Client: The target is a calcium-binding protein from Burkholderiales, possibly a single domain of it: LNGGAGSDTYLFGRGDGRDEIHNPDYTADAGLATQDTLRFLEGIDADQLWFRRVNTNLEVSIIGTDDTVRLNSWYGSTPLRIDAFETSSGQTLLSSQVDQLVQAMAAFNPPAPGQITLSQDQRSTLTPVLAASWV

The starting binder is a nanobody: QVQLVQSGGGLVQAGGSLRLSCAASVRDFDDLRMGWYRQAPGKQRELVADIGVFYITNYADSGKGRFTISRDNAKNTVYLQMNRLKPEDTAVYYCHAKDWLTDETLAWGQGTQVTVSS

Predicted complex (target, then binder):
């Protein structure tokens, strides 16, 4: 997935497999407001998303699946970041809130596919961060 | 098998408040996404609010700012607090449970009538 200049909306849904967002629009100059957004399609709620740093990239996976979107150079020397993540139901996560999710989730592996029970450590660590980050 | 038993509801004047409750008979309530839907006569059932396993909430525009969903995992219960009710909120309200990972509907509650008089 590649965005051009201006405000872009990227889409990601179940069954999309592994995807990449290259060169998010970061050409907003002083005085030009742009907003780039990754929107997760219907059937994806915020509590099903796992945020993980992989090298210089951010990866966001749908828990229990192989569906992963990679945002290239999120952590690069000149970071390339979109502005927000949205679910189709209207939940929003600002990019400024992502690192606290990544840090909290780094203590754990994502739940395995199938019927997954969250451990008490996962619930106690992740619930306050996730509930405060998604609006 | 999941069974949802609703309580609350009834008749209230416009501007009033009601709290709906939904108790689940299930071992793993903490792993359910819980929600409230409503259906007015002649209309489609629509989402009102839902709450996930990490307590992330979602609200339909019609009740945003007036309705609050919450869950008490120790009691296997989800609640909908409805404030500043309007006649347009008159509907049968249904509790809904789905598997948090598969998005599969597991159960609906029996329905609770809410009637808001002008």
């Amino acid at each position: 997935l590649n965005g051009g200049a201006g405000s872009d909306t990227y889409l990601f849904g179940r069954g999309d497999g592994r995807d990449e967002i290259h060169n998010p629009d970061y050409t907003a100059d002083a005085g030009l407001a742009t907003q780039d957004t990754l929107r997760f399609l219907e059937g994806i709620d915020a509590d099903q998303l796992w945020f993980r740093r992989v090298n210089t990239n951010l990866e966001v996976s749908i828990i229990g699946t192989d569906d992963t979107v990679r945002l290239n150079s999120w952590y690069g020397s000149t970071p390339l970041r979109i502005d927000a993540f949205e679910t189709s139901s209207g939940q929003t996560l600002l990019s400024s809130q992502v690192d606290q999710l990544v840090q909290a989730m780094a203590a754990f592996n994502p739940p395995a596919p199938g019927q997954i029970t969250l451990s008490q450590d996962q619930r106690s660590t992740l619930t306050p961060v996730l509930a405060a980050s998604w609006v | 098998q999941v069974q949802l038993v609703q309580s609350g509801g009834g008749l209230v004047q416009a501007g009033g408040s009601l709290r709906l409750s939904c108790a689940a008979s299930v071992r793993d309530f903490d792993d359910l996404r819980m929600g409230w839907y409503r259906q007015a006569p002649g209309k489609q059932r629509e989402l009102v609010a839902d709450i996930g396993v990490f307590y992330i909430t979602n609200y339909a525009d019609s009740g945003k700012g007036r309705f609050t969903i919450s869950r008490d995992n120790a009691k296997n219960t989800v609640y909908l607090q409805m404030n500043r009710l309007k006649p347009e909120d008159t509907a049968v309200y249904y509790c809904h449970a789905k598997d948090w990972l598969t998005d599969e509907t597991l159960a609906w509650g029996q329905g609770t009538q809410v009637t808001v008089s002008s």

Where do they meet?

Consultant: All structures and binding changes here are computational predictions, not observations. With each chain numbered sequentially, the binder's CDR1 forms salt bridges from D31 to target R123 and from R33 to target D45. CDR2 lies against target D47 and a hydrophobic patch including L118, L126, L130 and W134. CDR3 reaches target Q48, I63 and I116.

Client: What does the replacement F54Y do in CDR2?

Consultant: It scores far below the starting design, which remains the incumbent, our best so far. F54 rests against target D47, L118, L126, T127 and L130, while the tyrosine variant has no reliable pose. The added hydroxyl may be hard to accommodate among those leucines.

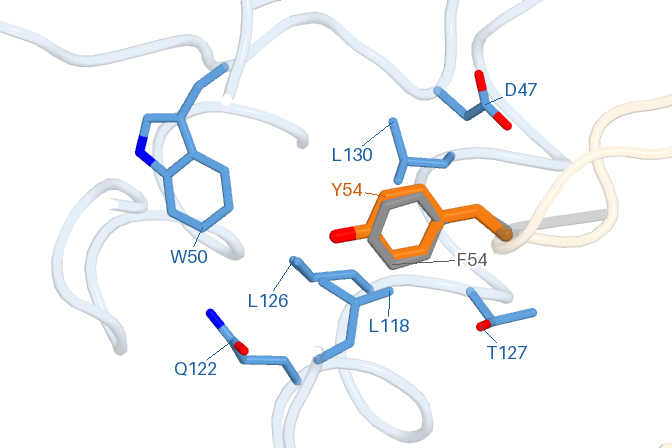
F54Y beside target D47, L118, L126 and L130, with the old side chain gray, the new one orange and target residues blue. Only one of the repeated predictions is pictured each time, with dashes for its possible hydrogen bonds; the text follows the consensus of the predictions, so the two can differ.

Client: And F54W?

Consultant: Predicted binding is stronger, and this becomes the incumbent. Tryptophan keeps the contacts with target D47 and the leucines and adds a hydrogen bond to the D47 backbone. Its indole plausibly offers both a broad hydrophobic face and a well-placed donor, outweighing small losses at binder I56 and N58.

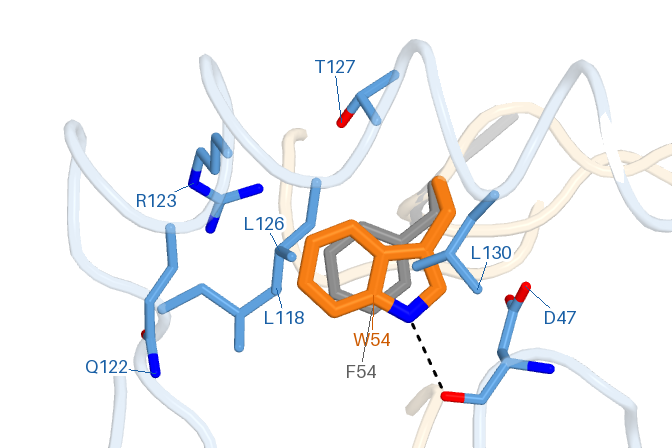
F54W with target D47, L118, L126 and L130.

Client: How about Y55F in CDR2 with D103L in CDR3?

Consultant: The pair scores above the incumbent and is carried forward. Either ring at 55 leans on target T127. Binder D103 only grazes target G43 and Q48, whereas leucine settles against G43. Removing a negative charge near target D45 may help, but the gain cannot be assigned to either replacement alone.

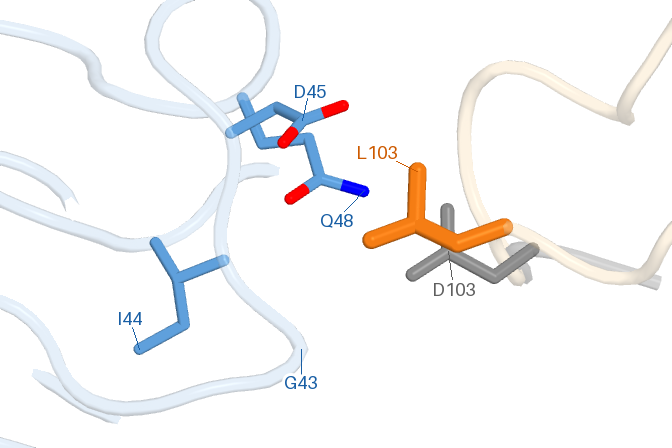
D103L near target G43, D45 and Q48.

Client: What about W54Q with I56Y?

Consultant: Predicted binding is much weaker, with no dependable pose. In the incumbent, W54 covers the target's leucines and I56 meets target A46, L130 and W134. Glutamine probably gives up hydrophobic surface and tyrosine may crowd the site, though their effects are not separated.

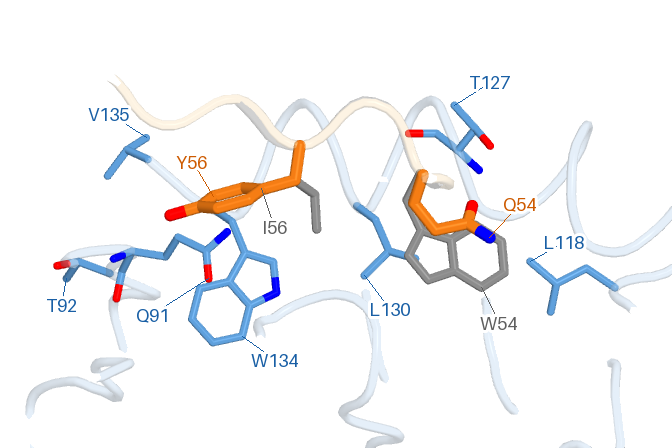
W54Q and I56Y laid onto the incumbent's pose, near target L118, L130 and W134.

Client: Suppose D31N in CDR1 is combined with F55Y?

Consultant: That variant scores below the incumbent. The salt bridge from binder D31 to target R123 becomes a hydrogen bond from a neutral side chain, while the restored tyrosine still touches target T127. Either the lost charge or the returning hydroxyl could be responsible.

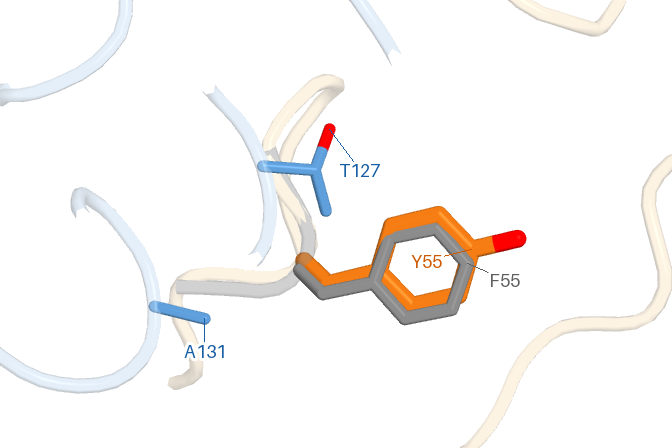
F55Y beside target T127 and A131.

Client: What happens with L103M?

Consultant: It is predicted to destabilize the complex greatly. Leucine sits against target G43, but methionine yields no trustworthy arrangement. A longer, more flexible chain may fit less well, although that modest contact hardly explains so large a drop.

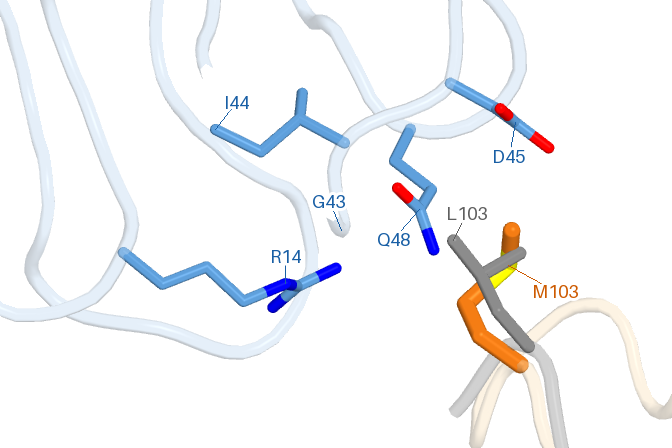
L103M laid onto the incumbent's pose, near target G43, D45 and Q48.

Client: And D30Y in CDR1?

Consultant: Predicted binding is weaker. Binder D30 has a backbone hydrogen bond with target R123, and tyrosine trades it for packing against that arginine. The ring seems a poor substitute, perhaps also because a negative charge near R123 disappears.

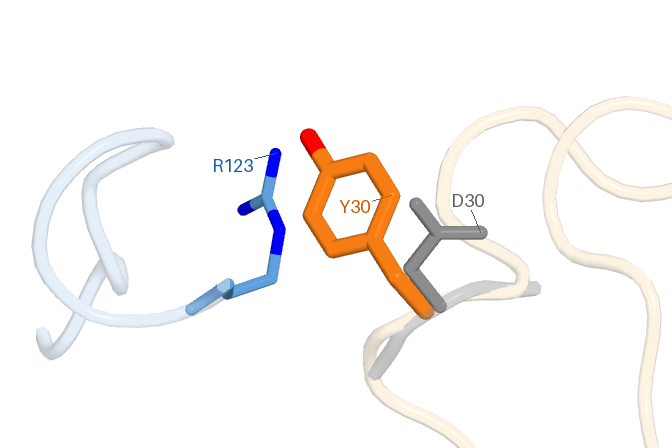
D30Y beside target R123.

Client: How does G52K in CDR2 fare with W100M in CDR3?

Consultant: Together they score far below the incumbent, and no convincing pose emerges. Binder G52 just brushes target D47. W100 spans target D47, I63, I116 and L118, with a backbone hydrogen bond to Q48. Lysine may lack room despite the nearby acids, and methionine cannot supply a broad ring. Either could be the cause.

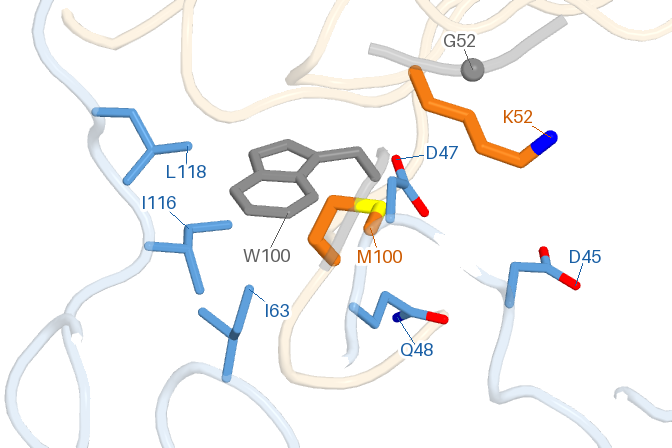
G52K and W100M with target D47, Q48, I63, I116 and L118.

Client: What of R33Y in CDR1 with L103S?

Consultant: This pair is predicted to destabilize the complex. Binder R33 loses its salt bridges to target D45 and D47. Tyrosine instead lies against both and hydrogen-bonds to target Q91, while binder K98 picks up a salt bridge to D45. Serine makes only glancing contact where leucine meets target G43. The loss could come from either position.

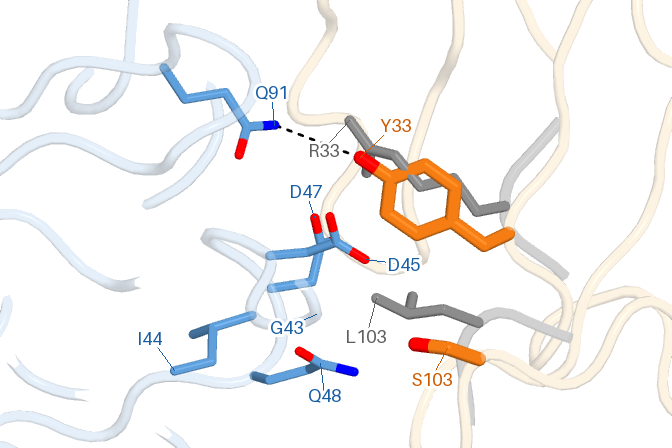
R33Y and L103S with target G43, D45, D47 and Q91.

Client: And L103W?

Consultant: Predicted binding is much weaker. Tryptophan extends the contact from target G43 to I44, D45 and Q48, and binder W100 and L101 also gain contacts. Binder N58, however, loses its hydrogen bond to the target S89 backbone. The bulky ring may shift the whole binder, so touching more of the target need not mean fitting it better.

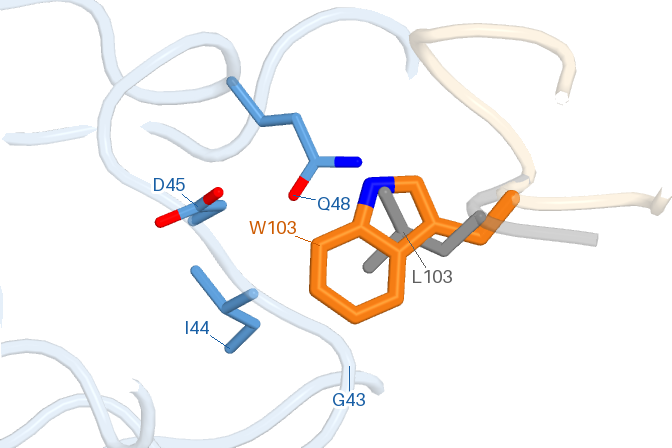
L103W against target G43, I44, D45 and Q48.

Client: What does V53S do in CDR2?

Consultant: It scores far below the incumbent and leaves the pose uncertain. Valine presses against target D47 and also has a backbone hydrogen bond with it. Serine has the same backbone atoms, so the branched nonpolar side chain may be what holds this stretch in place.

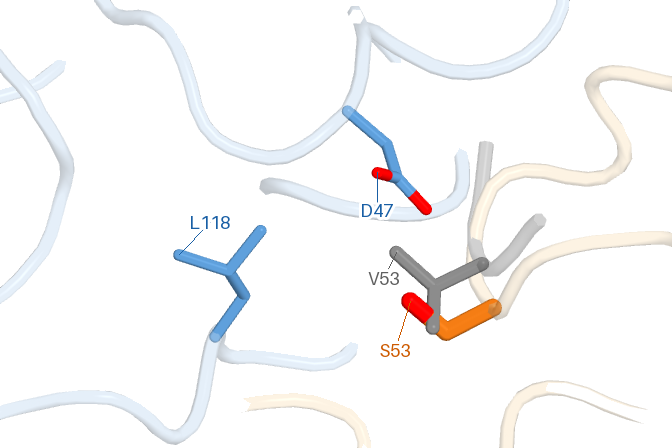
V53S near target D47 and L118.

Client: And G52S, next door?

Consultant: It is predicted to destabilize the complex considerably. Serine gains a hydrogen bond to target D47, which glycine scarcely reaches. But binder I56 loses target A46, and binder N58 and L101 lose hydrogen bonds to target S89 and Q48, respectively. Even a small side chain here appears to disturb the wider interface.

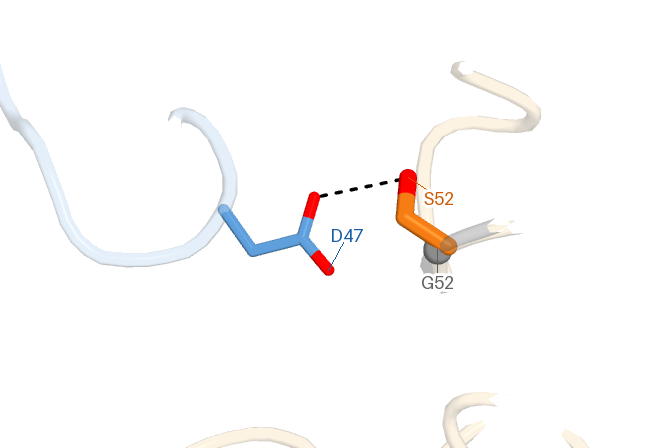
G52S beside target D47.

Client: How about N58L in CDR2?

Consultant: Predicted binding is essentially unchanged, so the incumbent keeps N58. Its hydrogen bond to the target S89 backbone gives way to leucine packing against S89 and G90. This edge of the site seems to accept either kind of contact.

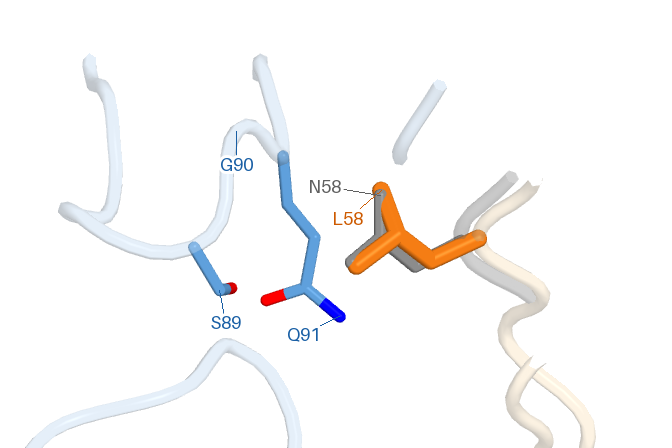
N58L with target S89, G90 and Q91.

Client: What comes of L101Y in CDR3?

Consultant: It is predicted to stabilize the complex and becomes the incumbent. Leucine touches target I116 and has backbone hydrogen bonds with R14 and Q48. Tyrosine keeps the I116 and Q48 contacts, packs against target R14 and I63, and hydrogen-bonds to R14 and the I63 backbone. A ring with a polar tip seems to suit this mixed surface. Binder W54 also gains contact with target R123.

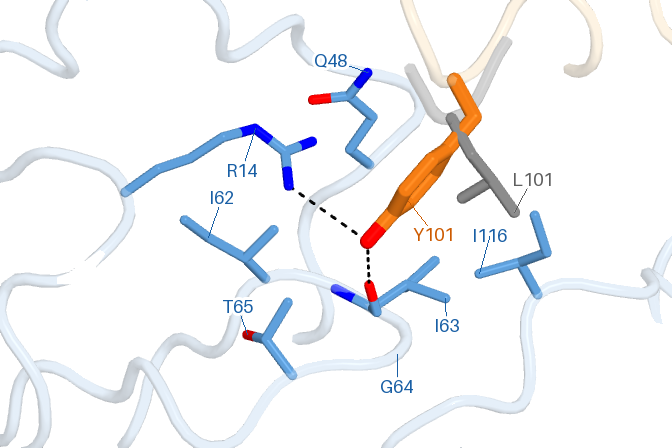
L101Y among target R14, Q48, I63 and I116.

Client: And G52L together with V53A?

Consultant: Predicted binding is far weaker, and the binder has no credible placement. Leucine adds bulk where glycine skims target D47, while alanine trims the valine that contacts target D47 and L118. Both positions are sensitive individually, so either could account for this.

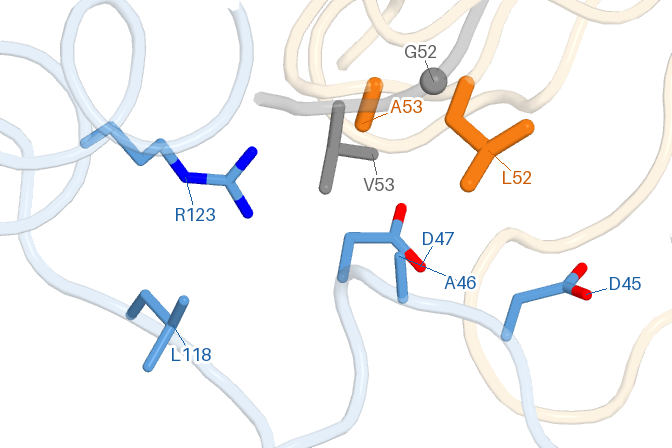
G52L and V53A near target D45, D47 and L118.

Client: What about W100Y?

Consultant: The variant scores far below the incumbent, without a reliable pose. Tryptophan reaches across target D47, Q48, I63, I116 and L118. Tyrosine is also aromatic, but its smaller ring may be unable to span that surface.

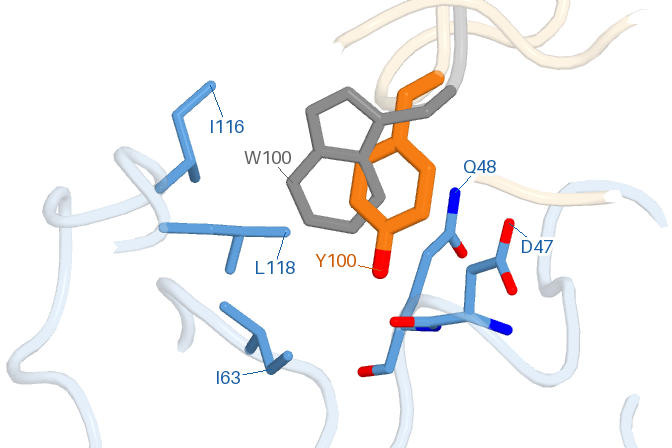
W100Y laid onto the incumbent's pose, near target D47, Q48, I63, I116 and L118.

Client: How does G52F fare?

Consultant: It is predicted to destabilize the complex markedly. The ring meets target D45, D47 and Q91, but binder V53 loses its backbone hydrogen bond with D47 and its contact with target L118. Binder N58 also lets go of target S89. As with serine, a side chain here seems to displace other useful contacts.

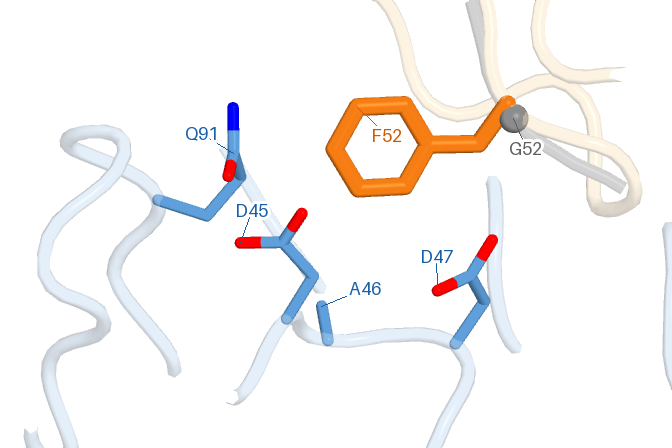
G52F against target D45, D47 and Q91.

Client: And R33N?

Consultant: It scores about level with the incumbent, which keeps R33. Asparagine hardly reaches target D45 and D47, so the arginine's salt bridges vanish, but binder K98 forms one with D45 and may compensate. Arginine itself therefore looks dispensable, and the earlier R33Y and L103S loss need not reflect its removal.

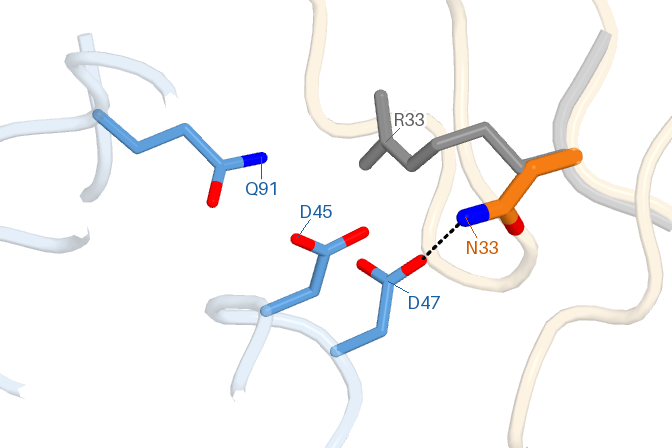
R33N near target D45, D47 and Q91.

Client: Which design comes out best overall?

Consultant: The one carrying F54W, Y55F, L101Y and D103L. It scores far above the start, and its interface is predicted with confidence.

Its sequence is: QVQLVQSGGGLVQAGGSLRLSCAASVRDFDDLRMGWYRQAPGKQRELVADIGVWFITNYADSGKGRFTISRDNAKNTVYLQMNRLKPEDTAVYYCHAKDWYTLETLAWGQGTQVTVSS

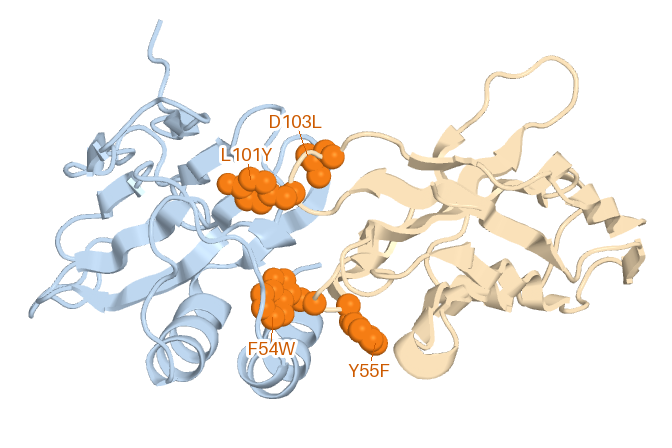
The final complex, with the target pale blue, the binder pale orange and side chains that differ from the start as orange spheres.

Client: So what does this target want from a binder?

Consultant: The predictions favor tryptophan at binder position 54, covering the target's leucine patch and hydrogen-bonding to the D47 backbone, and another at 100, spanning target I63, I116 and L118. They favor tyrosine at 101 for the mixed surface of target R14 and I63, and glycine followed by valine at 52 and 53, beside target D47. Acidic binder residues at 30 and 31 appear to suit target R123. Binder F55, I56 and L103 supply nonpolar contacts, though the evidence for F55 and I56 comes only from paired replacements. Binder positions 33 and 58 allow some latitude.

The predictions argue against any side chain at binder 52, serine at 53, tyrosine at 54 or 100, and methionine or tryptophan at 103. Added contacts seem to help only when the rest of the interface stays largely in place.